Mutations in a nanobody against a TfoX N-terminal domain protein

The starting design is a nanobody whose three CDR loops rest against strands and loops of a TfoX N-terminal domain-containing protein from Chloroflexota. All structures and changes in binding here come from computation, not experiment. Residues are numbered sequentially along each chain.

Target: MPEMPKFTKSSAEVVERFRAALDRHAAPDLVLKPMFGYQCAWINGNMATGLFADEWWVRVSEPDRDALLALPGAHPFEPMPGRSMGRYVVLPPDVAAGTADLDAWLTKAFEFTRSMPPKVK

Starting nanobody: QVQLVESGGGLVQAGDSLRVSCAGSGFDFEDYIMGWFRQAPGKEREFVASILIEDFTYYADSVRGRFTISRDNAESMMYLQMNSLKPEDTAVYYCAAQHNSISPELTPELVAYWGQGTQVTVSS

Here is the predicted structure of the unmutated complex.
Amino acid sequence: MPEMPKFTKSSAEVVERFRAALDRHAAPDLVLKPMFGYQCAWINGNMATGLFADEWWVRVSEPDRDALLALPGAHPFEPMPGRSMGRYVVLPPDVAAGTADLDAWLTKAFEFTRSMPPKVK
Amino acid sequence: QVQLVESGGGLVQAGDSLRVSCAGSGFDFEDYIMGWFRQAPGKEREFVASILIEDFTYYADSVRGRFTISRDNAESMMYLQMNSLKPEDTAVYYCAAQHNSISPELTPELVAYWGQGTQVTVSS
């Protein structure tokens, strides 16, 4: 029987930091809705940023993605071992901890996600 | 009313290919992890393949390289292309839908909707 990876809960600290950041960026089009059992922020049906265990990922434009990946500690988001969701990038730990430009990257993620076509149901 | 309806099963010879389909209705298809389970007589239902959001895929070791899962959200369809079929692939194949908010792992306990199954029989 194939085994899917086990998924660790986000620590209370990172959840609190994530929600505090969403409060700072609160807007009518920003919706908190779980994905894969973790906190995730959506704009018009598209994922903008979220948690996976203690990692904090963002979706940004391609140029911003390249810039983010050049920082030490950033890496592509990989929710399943060996399976990158390559349009999403995990923030460096020092950025996620709020000791660097966290809000600047979140602004870029929200601006990019707002520019995407809304998902229609 | 939610429905998952499989089709495309049949009798084939070892080495043949077969494509089974699953049509979904009554729910927002793109919000679900979709996948296939199979059950041979006297055995437990086992995972075959899943397709996550943005078409990320996962396969059981026994089918990797031979089977390909795909989906068409606009048509609310999921497919399983089965190549190089073996007698051991003989089973009823079930379509499954699990809401993507719950877990990236498709597991029977978390599946919200099951199809009624389509028989695939592979003769030697």
């Amino acid at each position: 029987m194939p085994e899917m990876p086990k998924f660790t809960k986000s620590s209370a600290e990172v959840v609190e930091r994530f929600r505090a950041a969403l409060d700072r960026h609160a807007a009518p089009d920003l919706v908190l809705k779980p994905m894969f059992g973790y906190q995730c922020a959506w704009i018009n049906g598209n994922m903008a940023t979220g948690l996976f265990a203690d990692e904090w990922w963002v979706r940004v434009s391609e140029p911003d993605r390249d810039a983010l990946l050049a920082l030490p500690g950033a890496h592509p988001f990989e929710p399943m071992p060996g399976r990158s969701m390559g349009r999403y990038v995990v923030l460096p730990p020092d950025v996620a901890a709020g000791t660097a430009d966290l809000d600047a990257w979140l602004t870029k993620a929200f601006e990019f996600t707002r520019s995407m076509p809304p998902k229609v149901k | 009313q939610v429905q998952l309806v499989e089709s495309g099963g049949g009798l084939v010879q070892a080495g043949d290919s077969l494509r089974v389909s699953c049509a979904g209705s009554g729910f927002d298809f793109e919000d679900y992890i979709m996948g296939w389970f199979r059950q041979a007589p006297g055995k437990e239902r086992e995972f075959v393949a899943s397709i996550l959001i943005e078409d990320f895929t996962y396969y059981a070791d026994s089918v990797r390289g031979r089977f390909t899962i795909s989906r068409d959200n606009a048509e609310s369809m999921m497919y399983l292309q089965m190549n190089s079929l073996k007698p051991e692939d003989t089973a009823v194949y079930y379509c499954a839908a699990q809401h993507n908010s719950i877990s990236p792992e498709l597991t029977p306990e978390l599946v919200a909707y099951w199809g009624q199954g389509t028989q695939v029989t592979v003769s030697s």

CDR1 reaches the target's Lys121. CDR2 lies against the target's Met35, Met47, Met80 and Met85 and forms salt bridges with its Arg59 and Arg87. CDR3 runs along the target backbone from Pro34 to Gly37 and sets its own Pro104 among the target's Phe7, Phe36, Phe52 and Met80. Each trial mutates the best nanobody so far, called the parent.

Trial 1 combines T57I and N100D. Thr57 in CDR2 hydrogen-bonds to target Arg83, while Asn100 in CDR3 lies against target Met35 and shares a backbone hydrogen bond with target Phe36. The variant scores far below the parent and cannot be placed reliably on the target. Losing the hydroxyl or putting a charge beside a methionine could each be responsible.

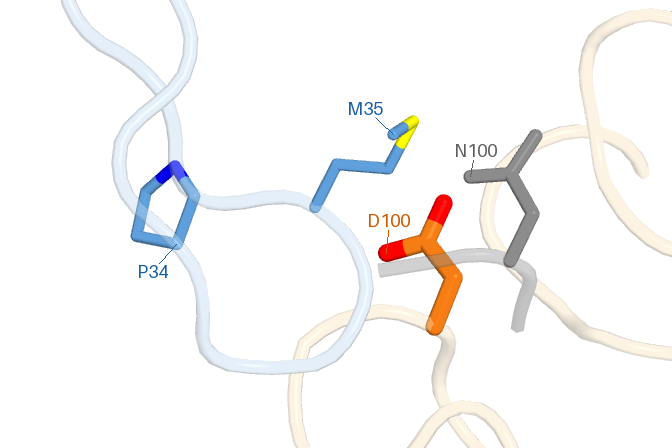
N100D beside target Pro34 and Met35, with the old side chain gray, the new one orange and target residues blue. Each close-up shows one of several predicted models, with close polar atoms joined by dashes; some don't hold up in repeat predictions, and the text doesn't count them.

Trial 2 makes S101N and E105V in CDR3. Ser101 touches target Pro34 and pairs backbones with target Gly37, and Glu105 touches target Met4. The result is about level with the parent, which is retained. Asn101 keeps the serine's contacts, and Val105 adds target Phe7 and Met80. That gain may be offset, because the nanobody's Asp31 loses its salt bridge to target Lys121 and its Pro104 leaves target Met80.

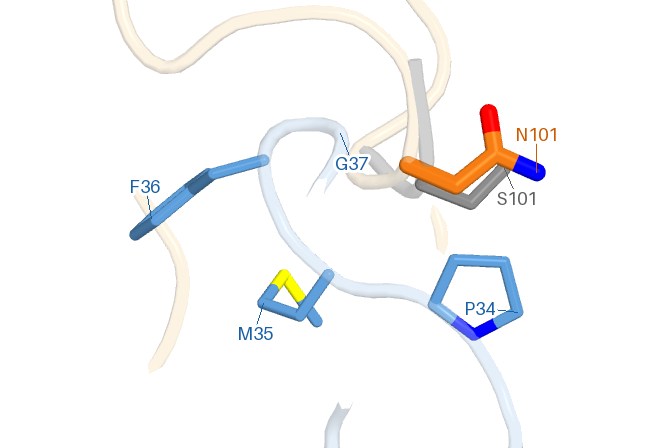
S101N beside target Pro34 through Gly37.

In trial 3, N100Q lengthens the amide side chain resting on target Met35. This design scores below the parent. Its binding position is uncertain, so no contacts are available to explain the drop.

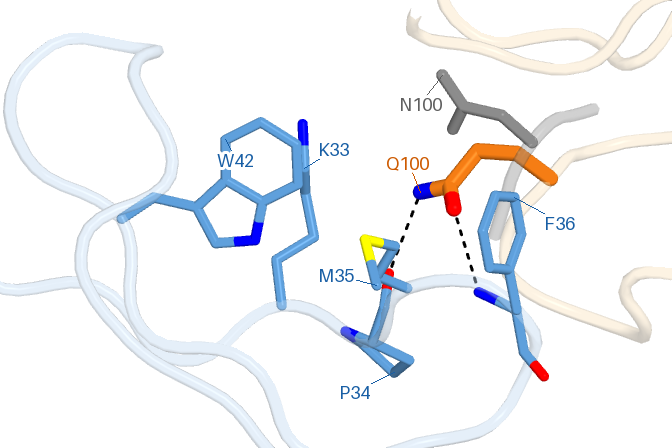
N100Q with target Met35, Phe36 and Trp42.

Trial 4, E30D, shortens a CDR1 residue that only grazes target Lys121. It scores about the same, and the parent stays. Asp30 has no lasting contact, suggesting that this position contributes little. The nanobody's Ile53 also parts from target Met85 without evident cost.

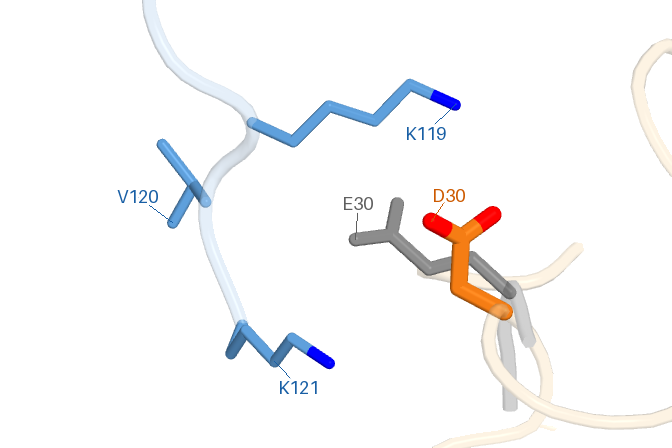
E30D near target Lys119, Val120 and Lys121.

Trial 5 pairs I53L with T57R in CDR2. Ile53 nestles among the target's Met35, Met47 and Met85, and Thr57 bonds to its Arg83. The pair falls below the parent and yields no dependable model of the complex. Leucine's different branching may fit the methionines poorly, or the new arginine may repel target Arg83.

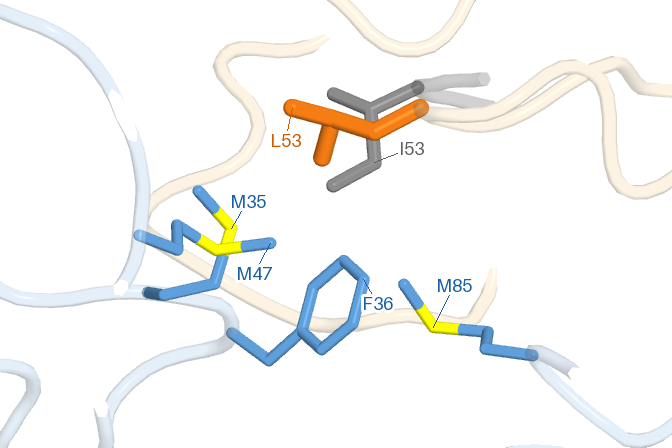
I53L among target Met35, Phe36, Met47 and Met85.

Trial 6 introduces L52M and E105A, replacing residues that touch target Phe36 and Met4, respectively. The variant scores above the parent, and both mutations are carried forward. Met52 stays on target Phe36, Ala105 meets target Phe7 and Met80, and the nanobody's Ile53 loses target Met85. Flexible methionine may fit the aromatic ring better, and alanine may suit this nonpolar patch better than glutamate. Neither is tested alone, however, and valine reaches the same patch in trial 2 without a net gain.

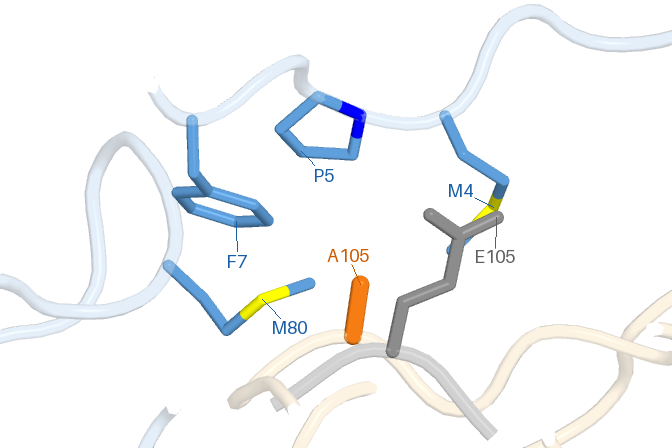
E105A with target Met4, Pro5, Phe7 and Met80.

Trial 7 applies N100Q and I102L. Asn100 still contacts target Met35 and Phe36, and Ile102 has a backbone hydrogen bond to target Gly37. Scoring above the parent, this design replaces it. Gln100 preserves the asparagine's contacts, Leu102 only brushes target Phe36 and Gly37, and the nanobody's Glu54 regains a salt bridge to target Arg87 seen in the starting design. The local contacts do not explain the gain. Since N100Q alone is unfavorable in trial 3, either leucine supplies the benefit or glutamine's effect depends on the surrounding mutations.

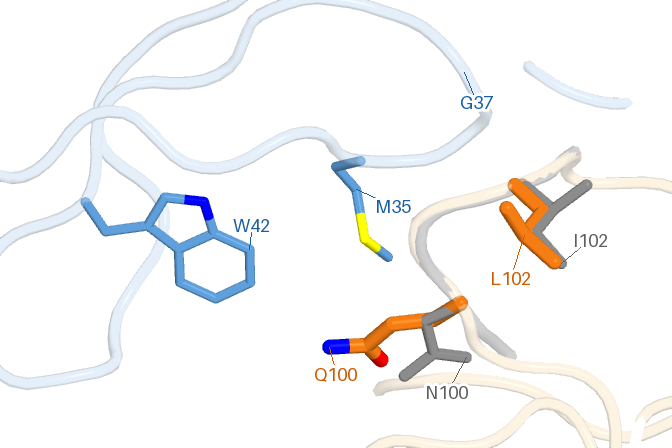
N100Q and I102L with target Met35, Gly37 and Trp42.

In trial 8, Y58R replaces a CDR2 ring lying against target Met80 and Arg83. The design lands far below the parent. Arg58 keeps only the methionine contact. Elsewhere, the nanobody's Phe56, Pro104 and Ala105 lose target Ser84, Pro79 and Phe7, respectively, while its Thr107 gains target Met4. A positive charge beside target Arg83 probably unsettles the packing along this loop.

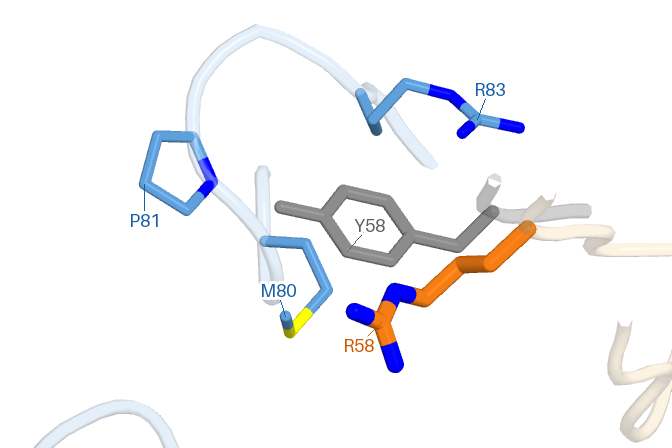
Y58R beside target Met80, Pro81 and Arg83.

Trial 9, F56Y, adds a hydroxyl to a CDR2 ring that, in the parent, touches the target's Pro79, Met80, Arg83, Ser84 and Met85. It scores above the parent and is kept. Tyr56 lies against target Met85 and Arg87 and hydrogen-bonds to that arginine, including its backbone. The hydroxyl likely adds a polar anchor while the ring continues to cover the methionine.

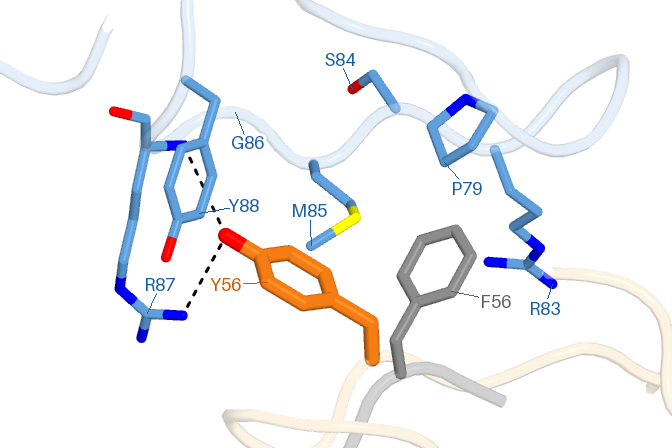
F56Y with target Pro79 and Arg83 through Tyr88.

Trial 10 tests E54Y in CDR2. Glu54 forms salt bridges with target Arg59 and Arg87, and both touches and hydrogen-bonds to target Tyr88. The variant scores far below the parent, with no well-defined placement. Tyrosine cannot form those salt bridges, and its bulk may add to the penalty.

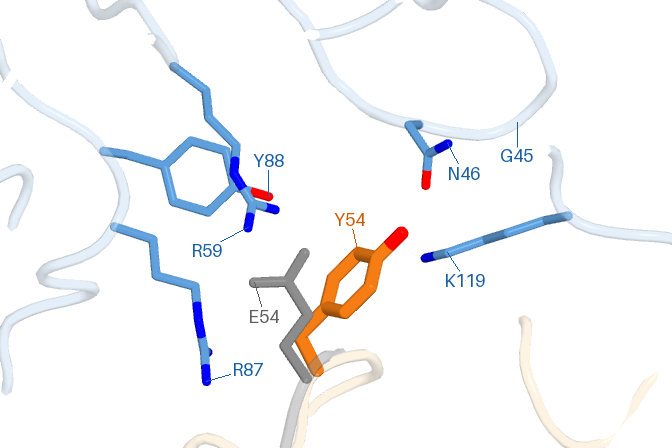
E54Y, laid onto the parent's pose, near target Arg59, Arg87 and Tyr88.

In trial 11, E54N puts a small neutral amide in place of the same arginine-bound glutamate. This too comes out far below the parent and lacks a reliable binding position. With both a large and a small neutral residue disfavored, the lost negative charge is the likeliest common cause.

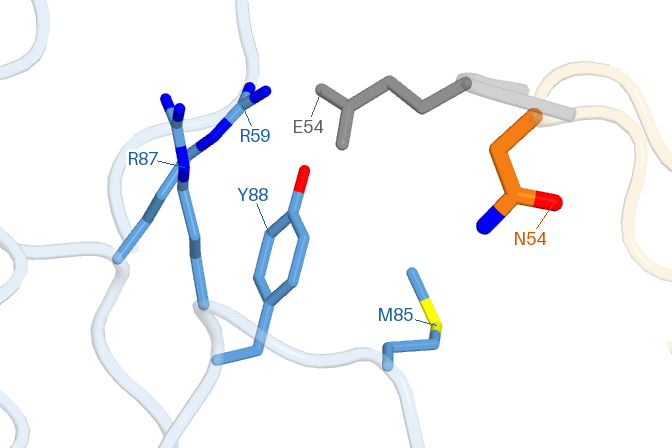
E54N with target Arg59, Met85, Arg87 and Tyr88.

Trial 12 combines Y58L and S101L. Tyr58 rests on the target's Met80 and Arg83, and Ser101 contacts its Pro34 and Gly37. Together the mutations score far below the parent, and the complex cannot be modelled with confidence. Loss of the flat ring or crowding near the paired backbones could account for this, but the two cannot be separated.

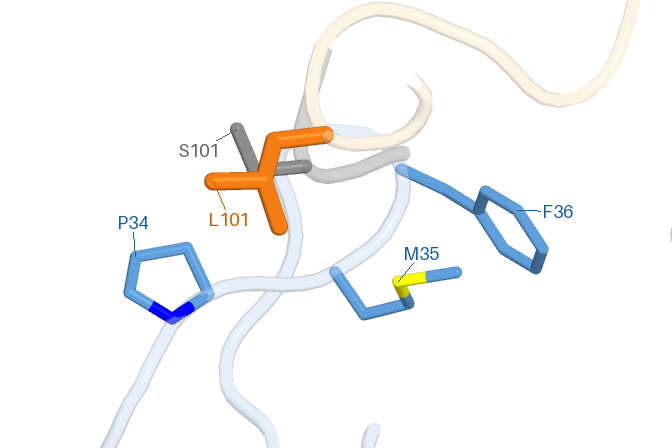
S101L beside target Pro34, Met35 and Phe36.

Trial 13, S103G, removes a CDR3 side chain at a position in light contact with target Phe7, Phe36 and Gly37. The variant scores below the parent. Gly103 still skims the latter two, and the nanobody's framework Phe47 picks up target Pro2. These small shifts explain little, although glycine may make the loop too flexible.

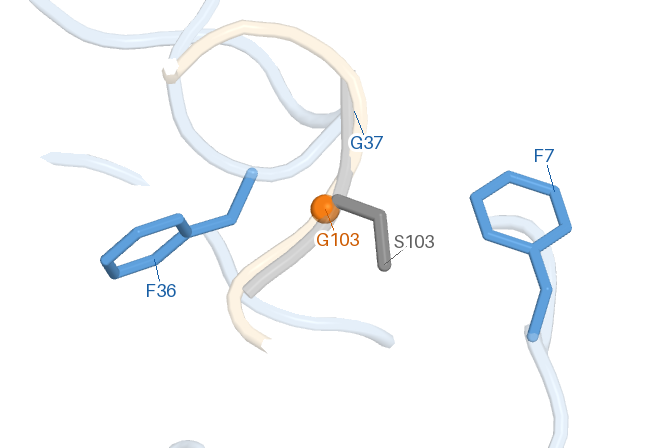
S103G near target Phe7, Phe36 and Gly37.

Trial 14 makes Y56N, replacing the tyrosine that covers target Met85 and bonds to target Arg87. The result is below the parent. Asn56 still touches the methionine and hydrogen-bonds to the backbone of target Ser84, but it loses the arginine. Polarity alone apparently cannot replace the ring's reach and surface.

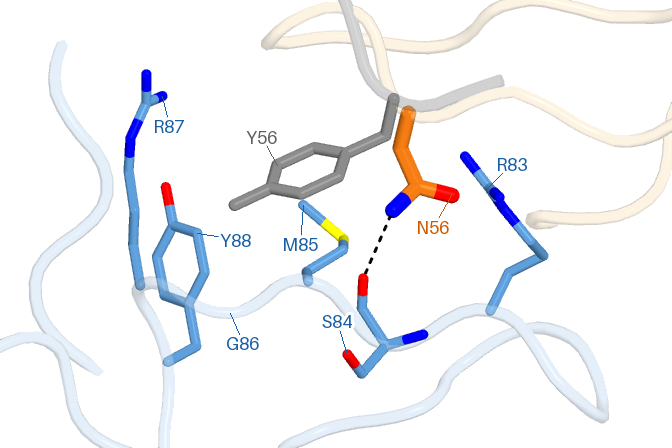
Y56N along target Arg83 through Tyr88.

Trial 15 joins D31N and I53V. Asp31 forms a salt bridge with target Lys121, and Ile53 sits against target Met35 and Met47. This variant scores below the parent. Asn31 hardly reaches the lysine, and Val53 keeps only target Met35. The nanobody's Tyr56 also trades some contact with target Arg87 for target Pro79 and Met80. The lost charge, the shorter hydrophobic side chain or both may be responsible.

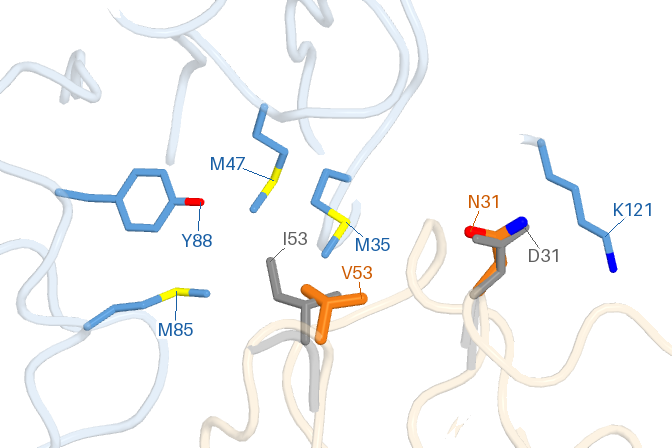
I53V and D31N with target Met35, Met47 and Lys121.

The best design is the one from trial 9, carrying L52M, F56Y, N100Q, I102L and E105A. It scores far above the starting design in predicted binding. Its interface is modelled with confidence, although its framework Arg64 lies near the like charge of target Arg83.

Final nanobody: QVQLVESGGGLVQAGDSLRVSCAGSGFDFEDYIMGWFRQAPGKEREFVASIMIEDYTYYADSVRGRFTISRDNAESMMYLQMNSLKPEDTAVYYCAAQHQSLSPALTPELVAYWGQGTQVTVSS

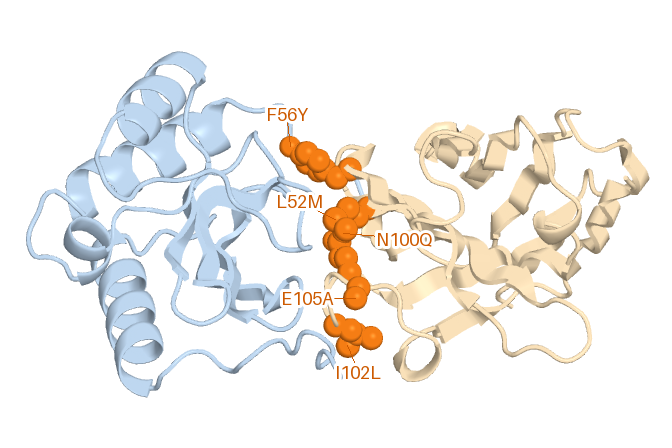
The final complex, with the target pale blue, the nanobody pale orange and side chains that differ from the start as orange spheres.

Against this target, the predictions favor nonpolar packing on its methionines and phenylalanines, held in place by polar anchors. The clearest preferences are in CDR2: glutamate at 54 for target Arg59 and Arg87, tyrosine at 56 for target Met85 and Arg87, and tyrosine at 58 for target Met80 and Arg83. In CDR3, Gln100 and Ser101 pair with the target backbone, serine is preferred to glycine at 103, and Pro104, which is never varied, occupies the aromatic patch. Support for the nanobody's Asp31, Met52, Ile53, Gln100, Leu102 and Ala105 comes only from paired mutations and is less certain. The predictions disfavor a neutral residue at 54, a short polar one at 56 and a positive charge at 58, and, more tentatively, an acid at 100 or a reshaped side chain at 53.